# Side-chain swaps in a minibinder against a bacterial SCP2 domain-containing protein

The starting design was a 72-residue helical minibinder directed at a bacterial SCP2 domain-containing protein. Nothing was measured in a lab: the structures were computed, and each effect was called from a model's assessment of the interface.

Target sequence: MKFSLLLFLIGAKLRLTGLASGEFRKLLRRERFILVIGTADGSRARTFRVGNGWARSRRGADPRADTELVWCDPETAACIMLSKNELDVYSAIGSSKLRILGNFKYAMWFMRLAG

Starting binder: DVYEFFQNILKKIEKLSKEEAKVRLEDVLNVVQGYKKFLEIHMKEPNPDDIEEIISLEKIEEEIKSLLEELS

Computed backbone of the complex, before any changes:
Amino acid sequence: MKFSLLLFLIGAKLRLTGLASGEFRKLLRRERFILVIGTADGSRARTFRVGNGWARSRRGADPRADTELVWCDPETAACIMLSKNELDVYSAIGSSKLRILGNFKYAMWFMRLAG
Amino acid sequence: DVYEFFQNILKKIEKLSKEEAKVRLEDVLNVVQGYKKFLEIHMKEPNPDDIEEIISLEKIEEEIKSLLEELS
Repeated sequence: MKFSLLLFLIGAKLRLTGLASGEFRKLLRRERFILVIGTADGSRARTFRVGNGWARSRRGADPRADTELVWCDPETAACIMLSKNELDVYSAIGSSKLRILGNFKYAMWFMRLAG
Repeated sequence: DVYEFFQNILKKIEKLSKEEAKVRLEDVLNVVQGYKKFLEIHMKEPNPDDIEEIISLEKIEEEIKSLLEELS
């Protein structure tokens, strides 16, 4: 429950920031990609679409995603996302609690946008 | 720019205690090495952008290793 809510809130944050900031929309025009954030067992996922100056999201995994961020479990993911410390996210990747599948470039960009 | 991205992370780590900075640097080193490995494995044709990213990652990797040496 917390995991899915946090993913929804990330999508909402990105959309609201895009409405409020022309500079943020300019960053969103530089890349075009589909990114999924989910769990290792595949039970929970959200798809984020970045492009044309906007970021949108919806529940579920898009099989055509360019990049997937796969958390080892939803409880670990929620704990780290709630810490609001971006170094905890990089530590999660470095310790394999968060795995990046596909294009690393888009994963790095998304984490910068969402942070 | 990959170099600037990781450089900014290293600057945030520099503000931490010696013990915490060491842990964070080791974790970021793993991220940098994983990204470099991804580019090396999936780079089938020479691409100036991918080559530039590998060079940037190698620079960051050396900086992290130097910082870890200094902290040891």

The binder rested on the target mainly through two helices. On helix 1, Phe5 lay against the target's Tyr90, Met108 and Arg112. The binder's Ile9 also met Tyr90, its Ile13 met target Leu87, and its Lys12 formed a salt bridge with target Glu86.

On helix 2, Arg24 paired with the target's Asp88 and hydrogen-bonded to Ser91 and the Leu87 backbone. The binder's Asp27 also bonded to target Ser91, its Asn30 bonded to the backbone of target Gly94, and its Val31 touched target Ile93. Farther along, the binder's Tyr35 and Phe38 covered the target's Gly102 to Lys105 stretch and Met108.

Every swap was made in the binder, and each variant was compared with the baseline, the best design up to that point.

## Helix 2 and its neighbors on helix 1

The first variant changed lysine 18 to arginine, which was predicted to be neutral. Neither side chain, near the start of helix 2, made lasting contact with the target, and the charge was conserved. The starting design remained the baseline.

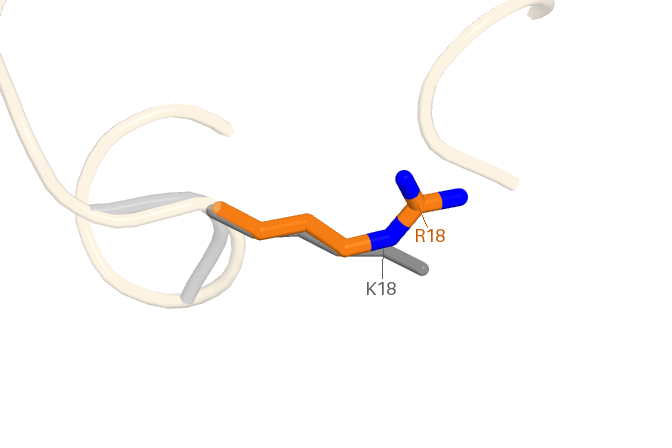
Lysine 18 to arginine, with the old side chain gray and the new one orange; target residues, blue in these close-ups, are too distant to be drawn here. Here and below, any dashes link polar atoms that lie close in one sampled model; the discussion ignores those that don't recur across predictions.

Swapping phenylalanine 6 to serine along with arginine 24 to glycine had a strongly negative predicted effect. The model could no longer place the binder with confidence. Phe6 had only grazed the target's Met108, whereas Arg24 had engaged its Leu87, Asp88 and Ser91. Glycine can replace none of those side-chain interactions and also favors helices poorly. That made position 24 the likelier cause, although the pair did not separate the two swaps.

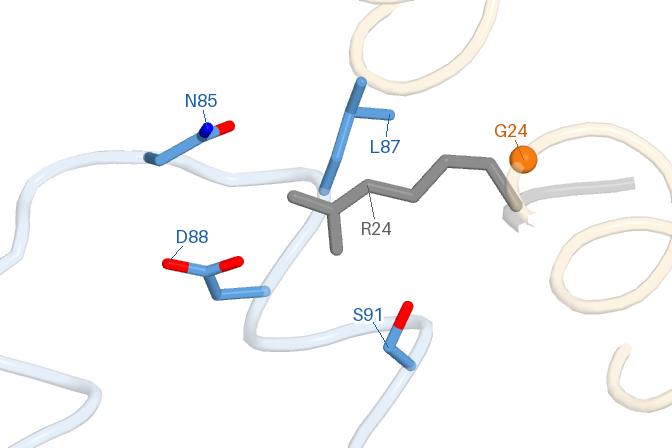
Arginine 24 to glycine, overlaid on the earlier design's pose, with target Asn85, Leu87, Asp88 and Ser91.

Valine 31 to arginine was expected to reduce affinity sharply. Val31 had made a nonpolar contact with the target's Ile93 from the middle of helix 2, and with arginine no reliable binding mode emerged. A long, charged side chain probably found neither room nor a partner there.

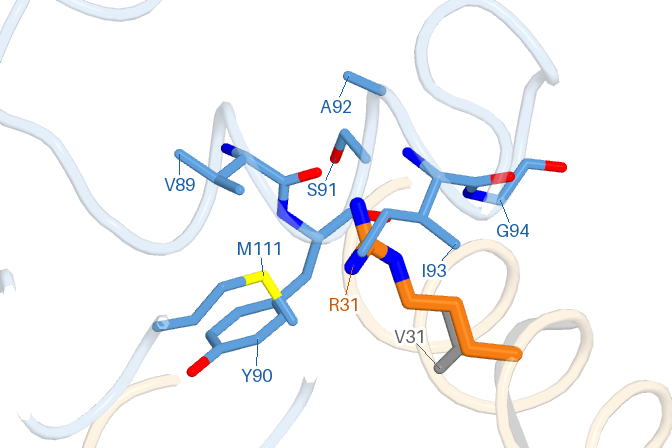
Valine 31 to arginine, superimposed on the earlier design's pose, with target Val89 through Gly94 and Met111.

A variant combining aspartate 27 to asparagine with valine 28 to serine was less likely to bind, by the model, and its placement was uncertain. Asp27 had accepted a hydrogen bond from the target's Ser91, while Val28 had only brushed target Tyr90. Asparagine keeps the shape of aspartate but is usually a weaker acceptor, and serine is less favorable in a helix than many residues. Either could have contributed.

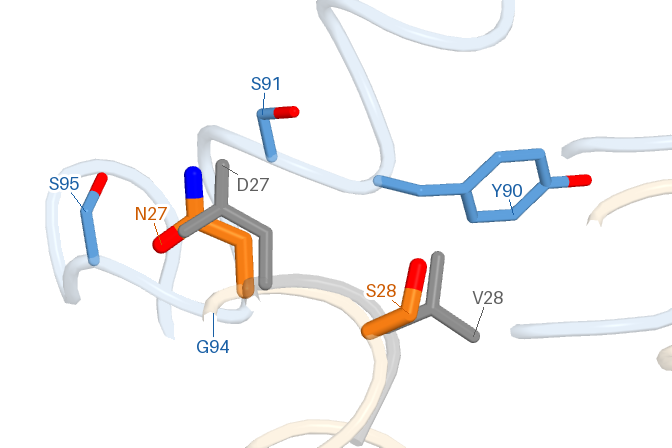
Aspartate 27 to asparagine and valine 28 to serine, near target Tyr90, Ser91, Gly94 and Ser95.

Isoleucine 13 to phenylalanine, made together with arginine 24 to methionine, was predicted to be highly deleterious. Both original residues had leaned on the target's Leu87, and the variant had no dependable pose. Methionine retains much of arginine's length but cannot form a salt bridge with target Asp88. The phenylalanine ring may also have crowded Leu87.

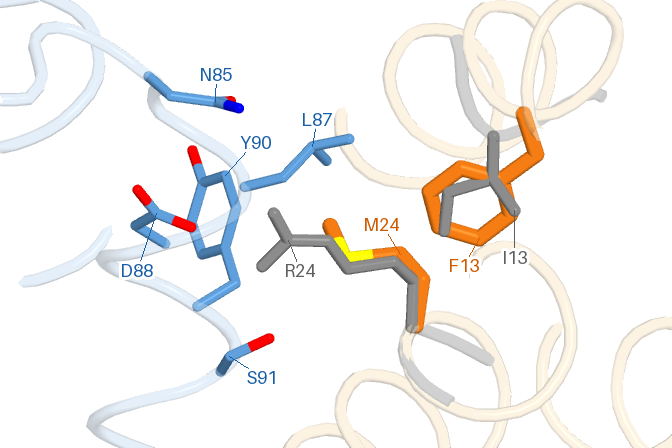
Arginine 24 to methionine and isoleucine 13 to phenylalanine, laid over the earlier design's pose, with target Asn85, Leu87, Asp88, Tyr90 and Ser91.

For phenylalanine 5 to glutamate plus aspartate 27 to phenylalanine, the predicted effect was strongly negative. The model did not settle on a docking position. Glutamate put a charge where a ring had covered the target's Tyr90 and Met108, while phenylalanine removed a hydrogen-bond partner of target Ser91. Both looked like chemical mismatches, but their shares could not be told apart.

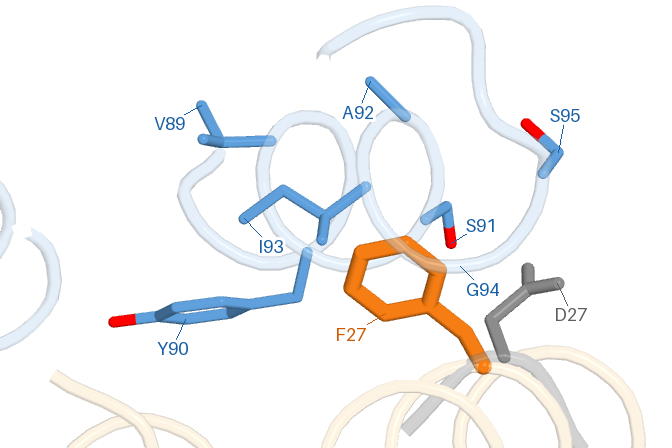
Aspartate 27 to phenylalanine, overlaid on the earlier design's pose, with target Val89 through Ser95.

## Helix 3 and the polar face of helix 2

Glutamate 53 to aspartate, on helix 3, was expected to leave affinity about unchanged. Glu53 had hardly reached the target's Lys105, and Asp53 formed a salt bridge with it. Ion pairs at an exposed edge often add little because water competes for both charges, which may have applied here. The swap was not kept.

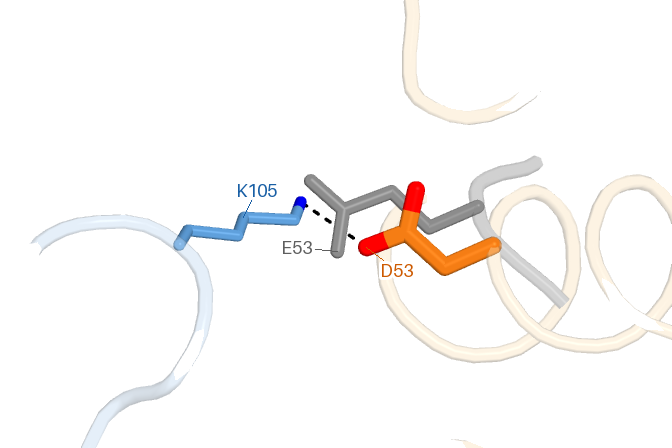
Glutamate 53 to aspartate, beside target Lys105.

With aspartate 27 to phenylalanine alone, the binder was far less likely to bind, by the model. A bulky ring replaced the group that had bonded to the target's Ser91, and the complex again lacked a trustworthy arrangement. This swap was therefore enough for a large loss, so the earlier pair said little about glutamate at binder position 5.

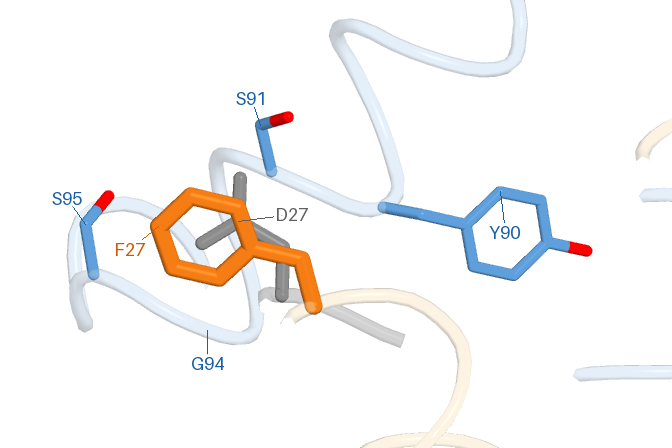
Aspartate 27 to phenylalanine, near target Tyr90, Ser91, Gly94 and Ser95.

Changing lysine 12 to glutamine and arginine 24 to histidine was predicted to be deleterious. The original residues had formed salt bridges with the target's Glu86 and Asp88, respectively, and the new pose was too uncertain to read. Glutamine is uncharged, and histidine is short and mostly neutral, so the variant probably matched this acidic patch less well.

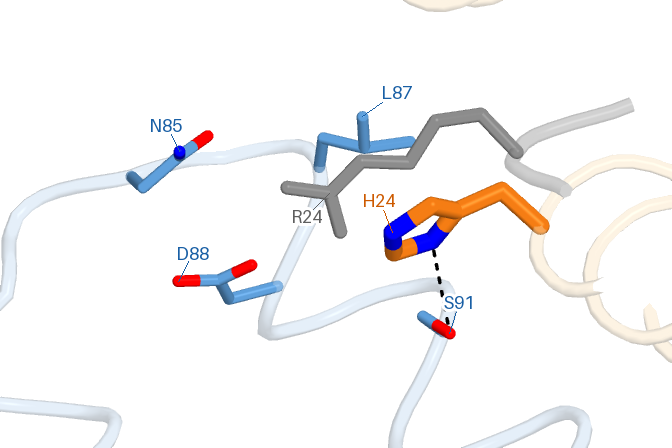
Arginine 24 to histidine, near target Asn85, Leu87, Asp88 and Ser91.

## Along helix 2, between target Leu87 and the Gly102 loop

The predicted effect of phenylalanine 38 to tryptophan was neutral. Phe38 had rested on the target's Gly102, Asn103 and Phe104. Tryptophan, whose ring carries an NH donor, added a hydrogen bond to the Gly102 backbone but gave up the Phe104 contact. The binder's Glu53 also paired with target Lys105. The gains and the loss may have cancelled, and the baseline stayed as it was.

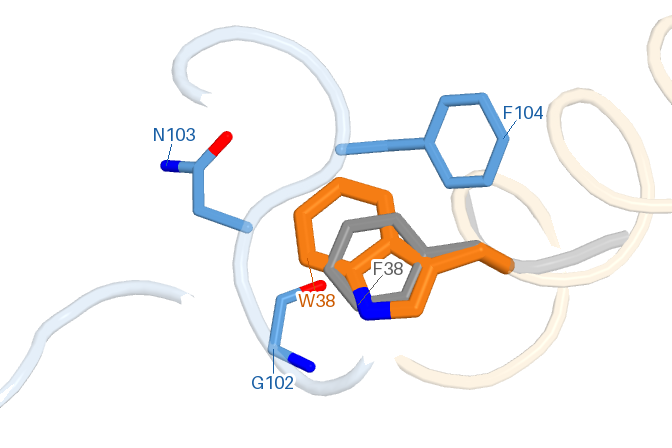
Phenylalanine 38 to tryptophan, with target Gly102, Asn103 and Phe104.

Arginine 24 to asparagine was expected to reduce affinity greatly, and it left the binder without a well-defined position on the target. Asparagine can form hydrogen bonds, but it lacks the charge and length with which arginine had joined the target's Leu87, Asp88 and Ser91. As a single swap, it showed that polarity alone was not enough here in the model.

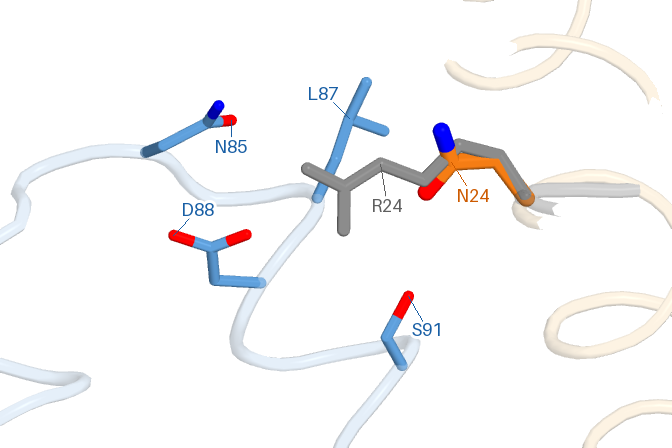
Arginine 24 to asparagine, superimposed on the earlier design's pose, with target Asn85, Leu87, Asp88 and Ser91.

Leucine 16 to valine, paired with valine 28 to glycine, was predicted to be neutral. Both versions of loop residue 16 only skimmed the target's Leu87, and Gly28 dropped a marginal contact with target Tyr90. Meanwhile, the binder's Lys12 and Asp27 picked up contacts with target Leu87 and Gly94, respectively. The variant was not adopted. Its tolerance of glycine at 28 suggested, without proving, that Asn27 had been the main problem in the earlier variant carrying Ser28.

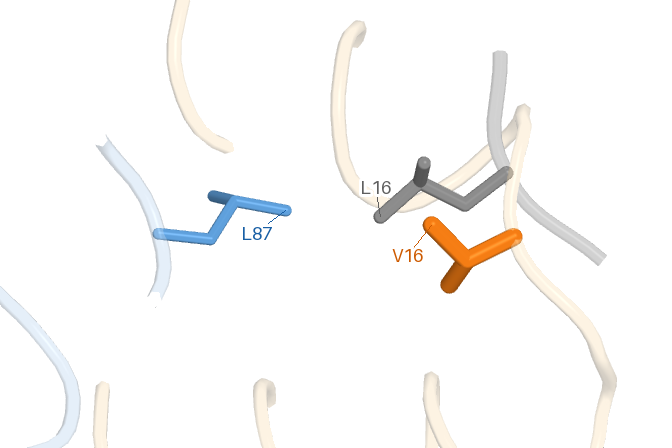
Leucine 16 to valine, near target Leu87.

The combination of glycine 34 to leucine and phenylalanine 38 to tryptophan was expected to enhance affinity. Gly34 had scarcely met the target's Phe104, and leucine now rested against its ring. Trp38 bonded to the target's Gly102 backbone and lay along Gly102 through Lys105, while the binder's Asp50 gained a salt bridge with Lys105.

Since tryptophan alone had been neutral, the gain pointed to leucine, either by itself or in concert with tryptophan. It plausibly filled a nonpolar gap and steadied the helix. This variant became the baseline.

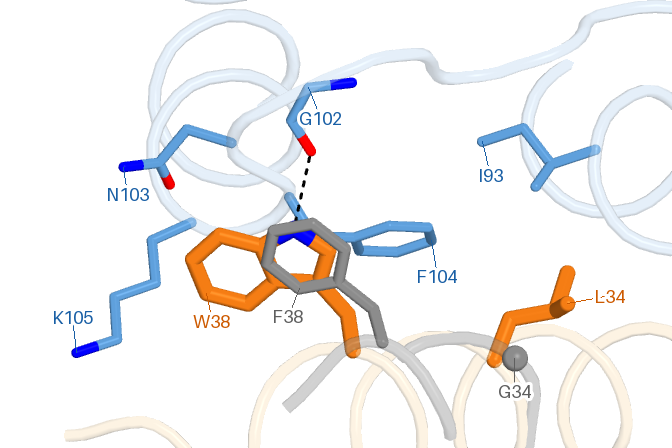
Glycine 34 to leucine and phenylalanine 38 to tryptophan, with target Ile93 and Gly102 through Lys105.

## The middle of helix 2, facing target Tyr90 to Ser95

On that background, isoleucine 9 to valine with aspartate 27 to proline had a strongly negative predicted effect. Val9 still met the target's Tyr90, as did the binder's Val28 now. Pro27 touched target Ser91 but could not hydrogen-bond to it. The binder's Asn30 also lost its hold on target Gly94, and its Trp38 parted from target Lys105. Proline disrupts helical backbone bonding, so a distorted helix 2 was a reasonable explanation, though the swap was not tested alone.

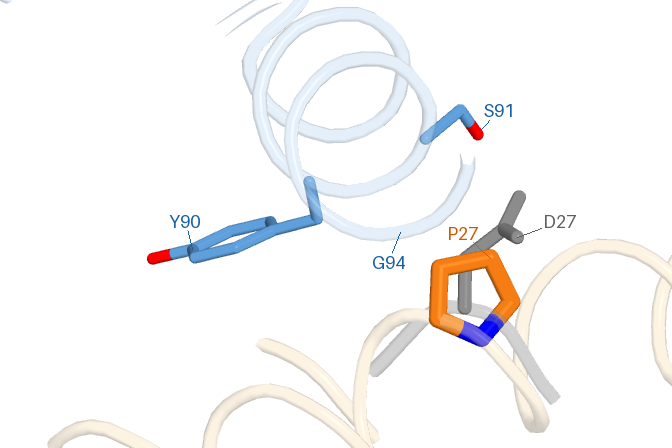
Aspartate 27 to proline, near target Tyr90, Ser91 and Gly94.

Valine 31 to glutamine was predicted to be severely deleterious. The contact with the target's Ile93 gave way to a complex the model could not resolve with confidence. Glutamine is uncharged, so charge alone did not explain the trouble at this position. Like arginine, it is longer and more polar than valine.

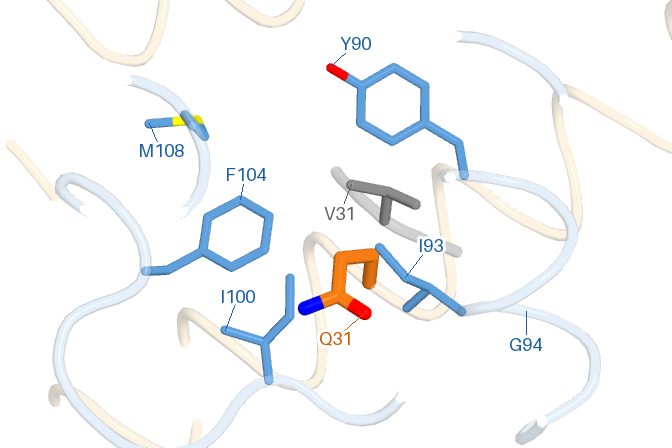
Valine 31 to glutamine, with target Tyr90, Ile93, Gly94, Ile100, Phe104 and Met108.

Lysine 12 to glutamate together with valine 31 to isoleucine made the design less likely to bind, by the model. Glu12 lost the salt bridge to the target's Glu86 and brought a like charge near it. Ile31 reached target Tyr90 as well as Ile93, but the binder's Trp38 lost touch with target Lys105. Charge repulsion, extra bulk at 31 or both could have been responsible.

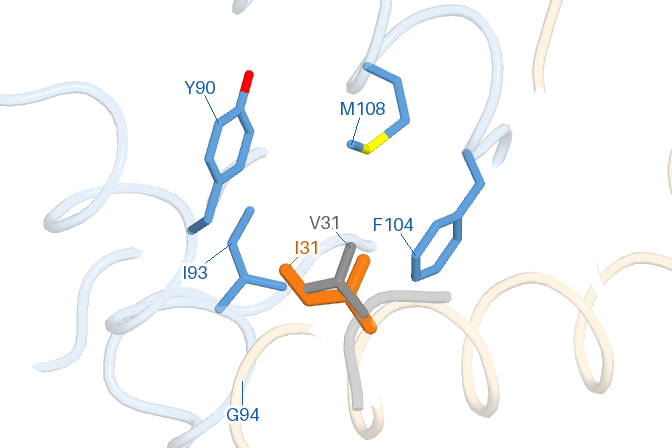
Valine 31 to isoleucine, with target Tyr90, Ile93, Gly94, Phe104 and Met108.

Valine 31 to alanine was predicted to be strongly beneficial. Ala31 kept the contact with the target's Ile93, and helix 1 rearranged its contacts. The binder's Phe5 and Ile9 now met target Glu86, and its Phe6 met target Tyr90. In exchange, Phe5 left target Met108, Lys12 lost its salt bridge to target Glu86, and Arg24 lost its bond to the target's Leu87 backbone.

The smaller, helix-favoring side chain probably let the binder seat more comfortably, consistent with the poorer predictions for every variant that enlarged this residue. This became the new baseline.

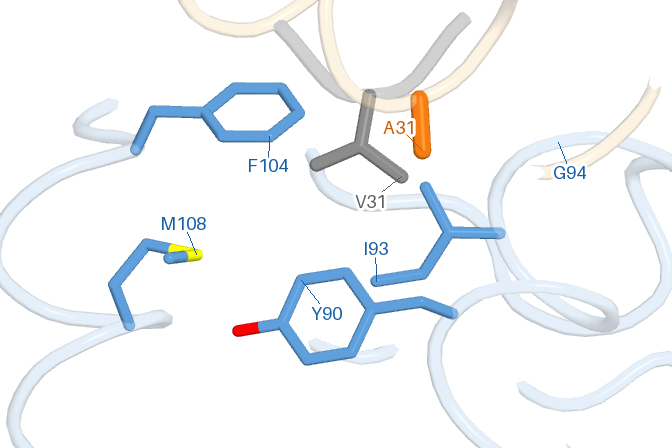
Valine 31 to alanine, with target Tyr90, Ile93, Gly94, Phe104 and Met108.

Aspartate 27 to glutamate was expected to make no real difference to affinity. Glu27 preserved the hydrogen bond to the target's Ser91 and the contact with Gly94, and it extended to Ser95. Retaining the carboxylate seemed to matter more than its exact reach. Aspartate stayed in the baseline.

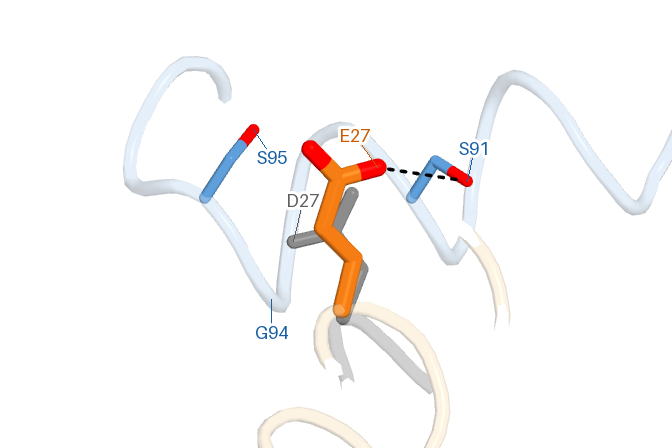
Aspartate 27 to glutamate, with target Ser91, Gly94 and Ser95.

## The resulting complex

The best design carried valine 31 to alanine, glycine 34 to leucine and phenylalanine 38 to tryptophan. Its interface was modelled with confidence, and by the model it was far more likely to bind than the starting design.

Final binder: DVYEFFQNILKKIEKLSKEEAKVRLEDVLNAVQLYKKWLEIHMKEPNPDDIEEIISLEKIEEEIKSLLEELS

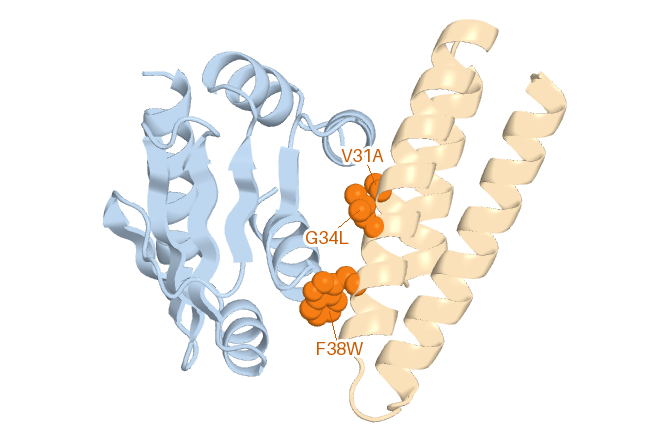
The whole final complex, with the target pale blue, the binder pale orange and the side chains that differ from the start shown as orange spheres.

## What this target wants from a binder

The predictions favored a helix 2 with charged side chains at one end, a small one in the middle and large nonpolar ones beyond. Binder position 24 called for arginine, which could reach the target's Asp88 and Ser91 while lying against Leu87. Position 27 suited a carboxylate, either aspartate or glutamate, facing target Ser91. Position 31 did best as alanine against target Ile93. Leucine at 34 with tryptophan at 38 covered the target's Phe104 and the adjoining loop, although tryptophan alone brought no predicted gain.

On helix 1, the binder's Phe5, Phe6, Ile9 and Ile13 together covered the target's Glu86, Leu87 and Tyr90, and its Lys12 ended up bonded to target Asn85. The binder's Asn30 held the target's Gly94 backbone, Tyr35 lay on target Phe104 and Met108, and Leu39 and Asp50 met target Lys105. None of these residues was changed alone, so their individual needs remained uncertain.

The predictions argued against replacing Arg24 with a short or uncharged residue, putting an aromatic ring or probably proline at 27, and placing long polar side chains at 31. Conservative swaps at the periphery did little, even when they added a salt bridge. The largest predicted gain came from making a central side chain smaller.